The starting design is a 74-residue minibinder whose two helices and connecting loop lie along a helical stretch of its target, a transposase.

Target sequence: MNRKYSPEMRERALRMLAETRPSHPTMMSAVRHVAGLLGMSPETLRLWQRRYEVDAGVKPGLTTDAAAEIKRLRKENAELRKANEILKAASVFFAKELDRP

Starting binder: MSGGERARRARFRAFFETILAQSQTVERKIRRPKRKFQAMAGVDDPDLAQRIESNEALVEEQIRIDKNALARLD

This is the structural model for those sequences.
């Protein structure tokens, strides 16, 4: 096996995370701790935990309707942010012009 | 104040009134994605939460800046 992460390693990591979680104030803190012990990226372990939560039904509908809704809301908010940044640039420009003699 | 300067101030007032109205429209529109995200029980997405909160703070500050600029032009 030349793969860095076997199915057995993934299962071990998730079991350790479940056992460690109660000792930490947040899931992210537990993830960083366990990933450090296993010498793996915290981002990788976080993604494995997220998938496990979806598959176990702990996080409702995130791989289907909820994931699509999150993507749509992120896009909507980003468009509103772009609009606001344009308005800010205009305000800065006109404020500079007000200060000219 | 010269007539040229009075006309210039009137143009800037119109510009800031337009910018304020558009900023207030953005403020109203932000309510939809915020409300929908808050209604998604069990969803933990700290990045989206931070992006929504940051956008709200930005538009509130922008409205304050626009109103202050208009006050200078009265």
């Amino acid at each position: 096996m030349n793969r860095k992460y076997s199915p057995e390693m993934r299962e071990r990591a998730l079991r350790m995370l479940a056992e460690t979680r109660p000792s930490h104030p947040t899931m992210m803190s537990a993830v960083r701790h366990v990933a450090g012990l296993l010498g793996m990226s915290p981002e990788t372990l976080r993604l494995w935990q997220r998938r496990y939560e979806v598959d176990a039904g702990v996080k409702p509908g995130l791989t289907t309707d909820a994931a699509a809704e999150i993507k749509r809301l992120r896009k909507e908010n980003a468009e509103l942010r772009k609009a606001n940044e344009i308005l800010k640039a205009a305000s800065v420009f006109f404020a500079k012009e007000l200060d000219r003699p | 104040m010269s007539g040229g300067e009075r006309a210039r101030r009137a143009r800037f007032r119109a510009f800031f009134e337009t910018i304020l109205a558009q900023s207030q429209t953005v403020e109203r529109k932000i309510r939809r994605p915020k409300r929908k995200f808050q209604a998604m029980a069990g969803v933990d997405d700290p990045d989206l939460a931070q992006r929504i909160e940051s956008n709200e703070a930005l538009v509130e500050e922008q409205i304050r800046i626009d109103k202050n600029a208009l006050a200078r032009l009265d």

The binder's first helix covers target L80, L87 and F94, its loop sits against target I70, and its second helix runs back past target N77, R81, N84 and K88. All structures and effects described here are computed predictions, not measurements. Each round is compared with the parent, the best design so far.

## Round 1

Is R32A/D44S a gain-of-affinity pair of substitutions? No, predicted affinity is essentially unchanged. In the first helix, binder R32 gives up a salt bridge to target E76 but also escapes the like charge of target R72, and these effects may cancel. Loop position 44 has no lasting contact either way.

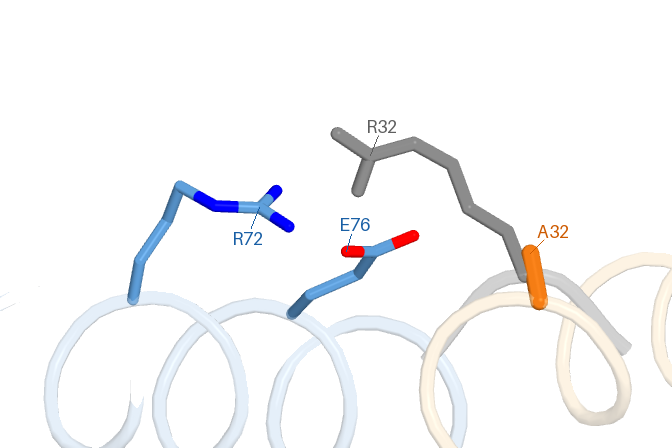
R32A beside target R72 and E76, with the old side chain gray, the new one orange and target residues blue. Dashes in these pictures mark polar contacts in a single prediction; the description keeps to bonds found in a majority of the models.

## Round 2

Is the interaction with the target likely to be reinforced by F15I/V59S? Yes, it is predicted to be reinforced, and this variant becomes the parent. In the first helix, I15 rests on target F94 as the phenylalanine did. In the second, S59 only grazes target N84, where valine packed. These contacts do not explain the gain, and neither substitution can be credited alone.

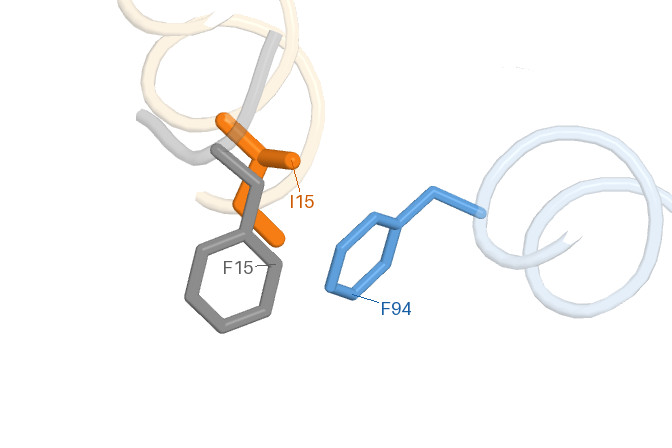
F15I beside target F94.

## Round 3

What does F12L/Q62I do to the strength of the complex? It strengthens the modelled complex, and both substitutions are carried forward. In the first helix, L12 keeps target F94 and L98 but releases E97. In the second, I62 trades a hydrogen bond to target S91 for packing on N84, while retaining L87 and K88. A branched hydrophobic side chain may suit this patch, though the pair is tested together.

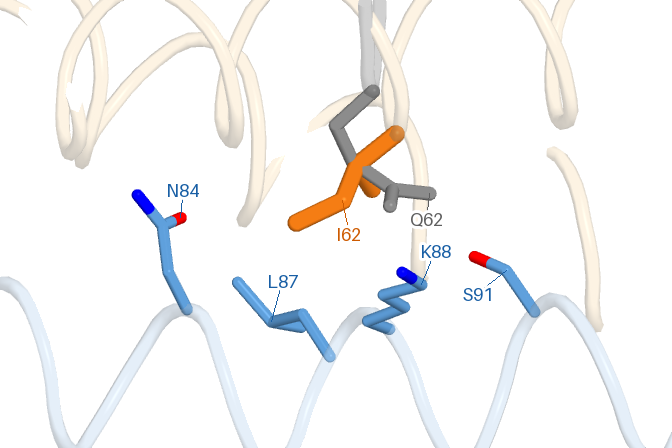
Q62I among target N84, L87, K88 and S91.

## Round 4

What happens to binding when the binder carries N55Y/I62L? Predicted binding deteriorates sharply. In the second helix, N55 hydrogen-bonds to target N77 and N84, whereas tyrosine only packs against L80, R81 and N84. Leucine at binder position 62 loses target N84. The ring's bulk, the leucine's different branching or both may spoil the fit.

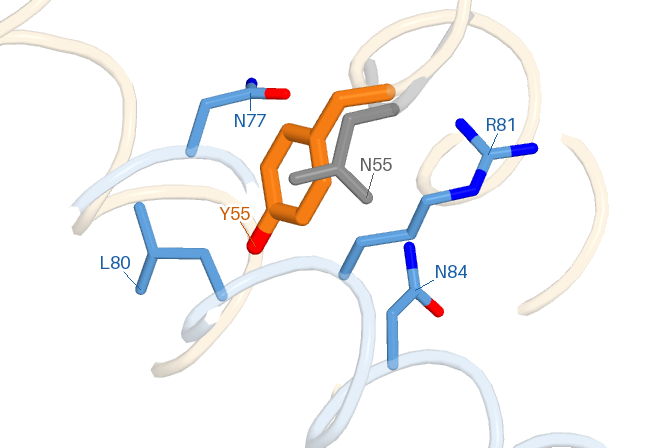
N55Y among target N77, L80, R81 and N84.

## Round 5

Does M40L/E61D bring a gain in affinity? No, computed affinity stays about level. In the binder's loop, L40 keeps target E69 and I70 but no longer reaches A66. In the second helix, the shorter D61 preserves the salt bridge to target K88.

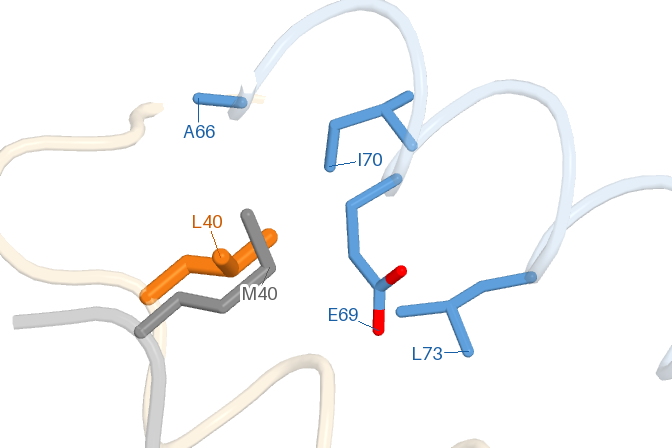
M40L near target A66, E69, I70 and L73.

## Round 6

Is I52L/S54E likely to reinforce the interaction? No, the prediction leaves it much as it is. In the second helix, L52 lies against target N77 just as isoleucine did. Binder E54 loses serine's hydrogen bond to target R81 and forms no salt bridge in return, despite the opposite charges.

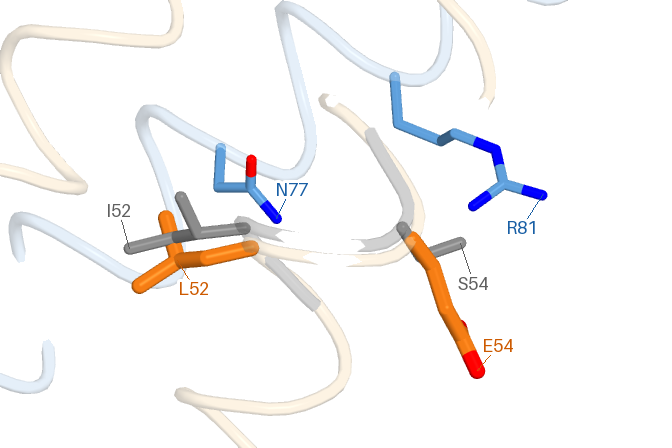
I52L/S54E beside target N77 and R81.

## Round 7

What does R8F/I30W do to the strength of the complex? It is predicted to weaken it. Both sit in the first helix. F8 cannot make arginine's hydrogen bond to the backbone of target E97, while W30 spreads from target L80 onto E76 and N77. Binder I52 loses target N77, so crowding may contribute alongside the missing bond.

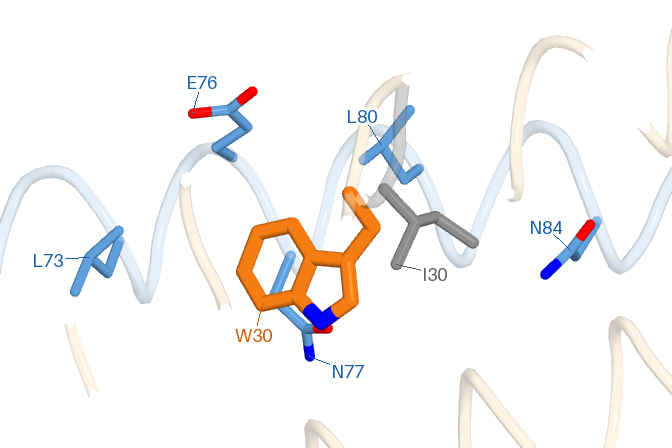
I30W among target L73, E76, N77, L80 and N84.

## Round 8

What happens to binding with R8Q/N55G? It is expected to deteriorate. Binder Q8 loses the hydrogen bond to target E97, and G55 gives up the bonds to target N77 and N84 along with packing on R81. Glycine also tends to destabilize helices, but either substitution could be responsible.

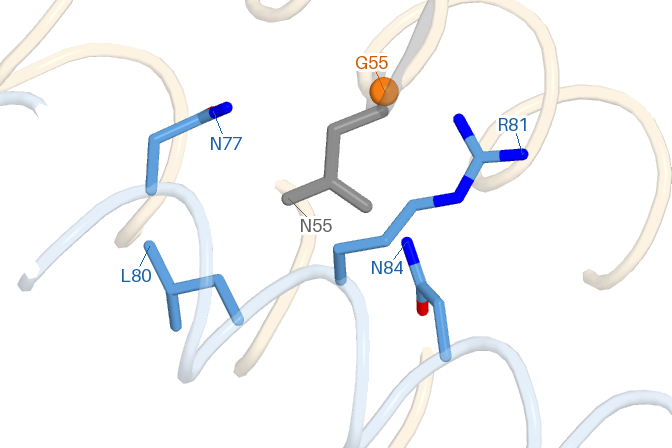
N55G near target N77, L80, R81 and N84.

## Round 9

Is P33D/N55V a gain-of-affinity pair? No, modelled affinity hardly moves. In the first helix, D33 gains a salt bridge to target R72 but puts a like charge by E76, where proline packed. Binder V55 loses asparagine's side-chain hydrogen bonds, yet packs against target L80 and R81 and keeps a backbone bond to N84. Compact packing may stand in for polar contacts here.

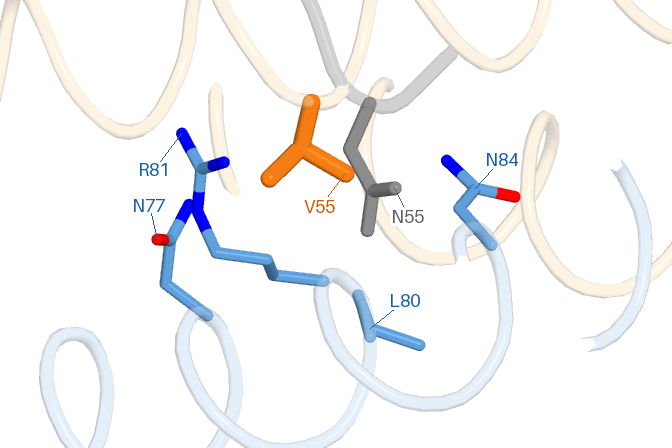
N55V among target N77, L80, R81 and N84.

## Round 10

Is the interaction likely to be reinforced by S23R/K36R? No, it is predicted to be undermined. In the first helix, position 23 still only brushes the target, while R36 adds a salt bridge to target E69 but stays near the positive R72. Binder N55 and S59 each lose a hydrogen bond to target N84, which may outweigh the new bridge.

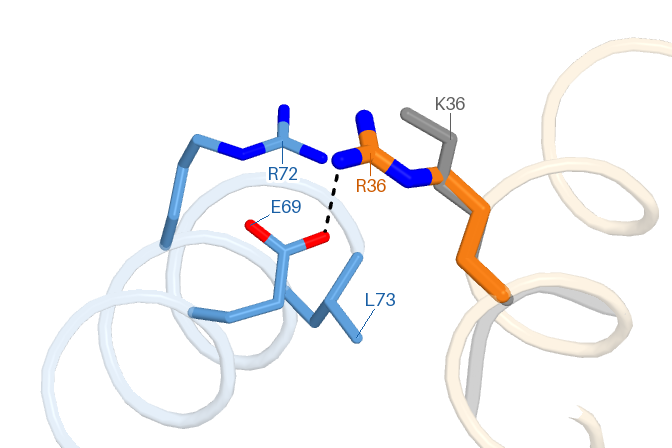
K36R beside target E69, R72 and L73.

## Round 11

How does I62Q/R72E affect the strength of the complex? It weakens the computed complex. Binder Q62 regains its hydrogen bond to target S91 but loses packing on N84 and L87. Near the end of the second helix, E72 loses arginine's contact with target L98 and salt bridge to D99. This round alone cannot separate the two effects.

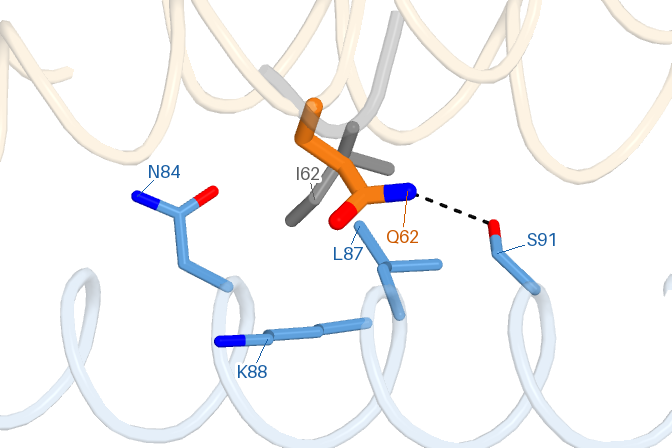
I62Q among target N84, L87, K88 and S91.

## Round 12

What happens to binding when the binder carries S59A/E61F? Predicted binding stays level. The second helix loses both the hydrogen bond from S59 to target N84 and the salt bridge from E61 to target K88, suggesting that neither is essential.

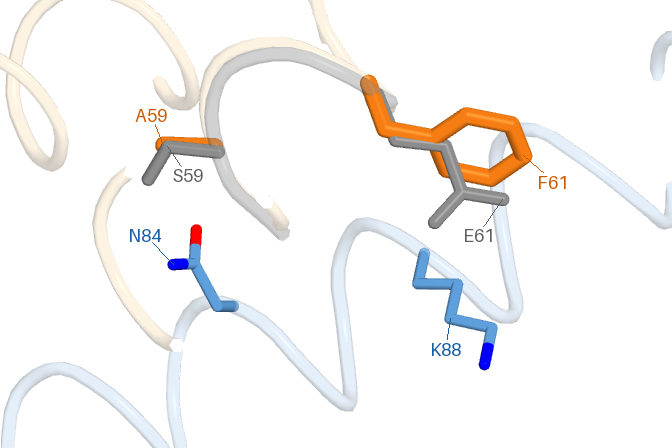
S59A/E61F near target N84 and K88.

## Round 13

Does L12M/D66S raise affinity? No, expected affinity is about the same. Binder M12 keeps target F94 and L98 and adds E97, while S66 in the second helix drops the hydrogen bond to target S91. Position 12 appears to accept several hydrophobic shapes.

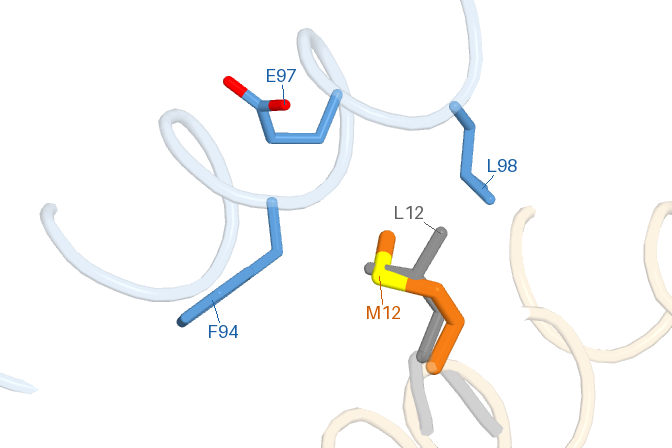
L12M beside target F94, E97 and L98.

## Round 14

Is K29F/I62M likely to reinforce the interaction? No, the modelled interaction is undermined. In the first helix, F29 lies on target L80 as lysine did. Binder M62 loses target N84, and its neighbours L58 and E61 let go of target K88. The losses cluster around position 62, hinting that methionine fits less well than isoleucine.

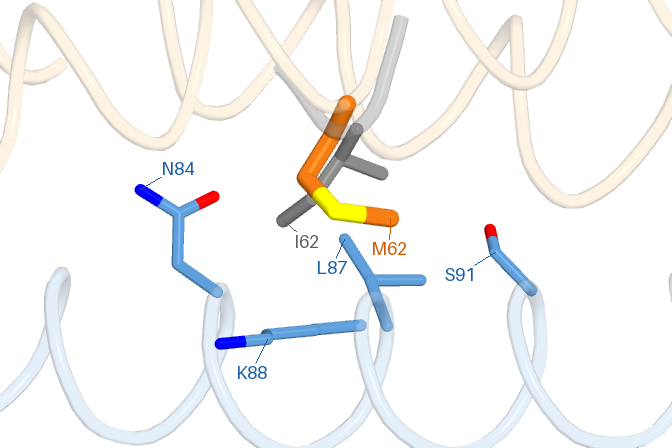
I62M among target N84, L87, K88 and S91.

## Round 15

What does R51E/I52L do to the strength of the complex? Nothing notable is predicted. In the second helix, E51 replaces a like-charge approach to target R74 with a salt bridge, but binder D47 loses its own bridge to that arginine, perhaps offsetting the benefit. Binder L52 keeps target N77.

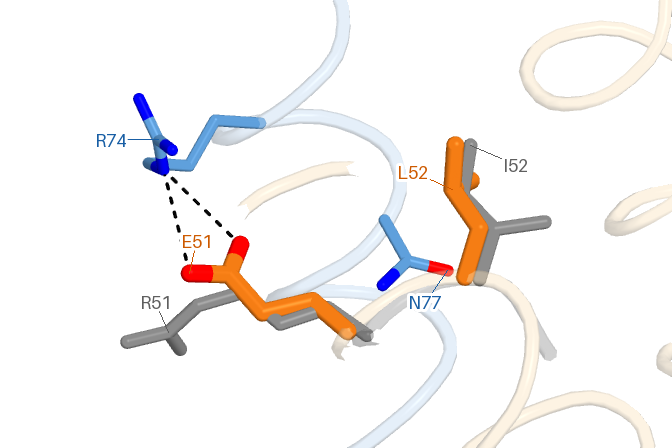
R51E/I52L beside target R74 and N77.

## Round 16

What happens to binding with R32T/R72E? Computed binding holds steady. Binder T32 loses the salt bridge to target E76, and binder E72 loses the one to target D99 while still touching L98. Since R72E is tolerated here, I62Q is the likelier cause of the decline in round 11.

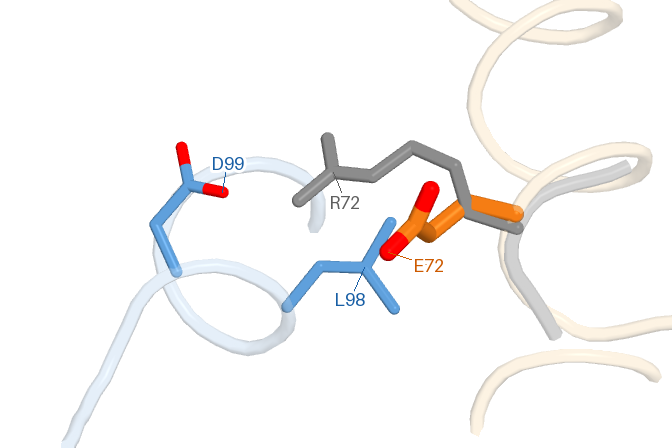
Binder R72E beside target L98 and D99.

## The best design and what the target wants

The best design is the round 3 variant, which carries F12L/I15 from the first helix's substitutions F12L and F15I, together with V59S/Q62I in the second. It is predicted to bind far better than the start, with a confidently modelled interface.

Final binder: MSGGERARRARLRAIFETILAQSQTVERKIRRPKRKFQAMAGVDDPDLAQRIESNEALSEEIIRIDKNALARLD

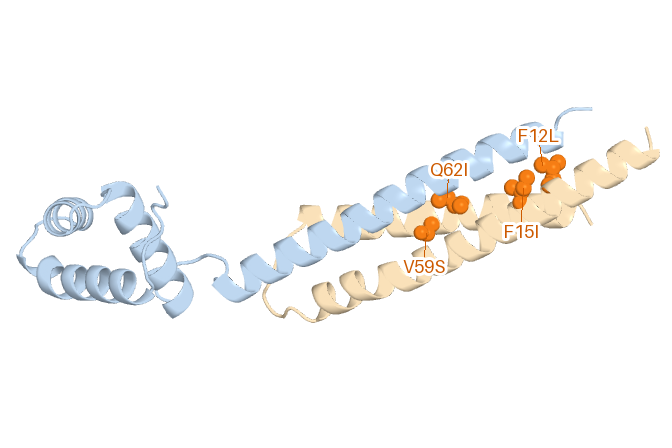
The final complex, with the target pale blue, the binder pale orange and side chains that differ from the start as orange spheres.

The predictions favor hydrophobic cover along the target helix: binder positions 12, 15 and 16 around target F94, positions 26 and 30 on target L80, and positions 37, 40, 43 and 48 on target I70. The clearest preference is for isoleucine at binder position 62, against target N84, L87 and K88. Every variant that replaces it with leucine, methionine or glutamine fares worse, though each has a second substitution.

At binder position 55, the predictions favor hydrogen-bonding asparagine or compact valine, and at position 8 an arginine that reaches the target backbone. With the same caution about pairs, they argue against tyrosine or glycine at 55, tryptophan at 30, and arginines at 23 and 36 together. Salt bridges from binder positions 32, 61 and 72 appear dispensable, and no variant with an added bridge improves predicted binding, so a close fit around target N84 to K88 seems to matter more than extra charge pairing.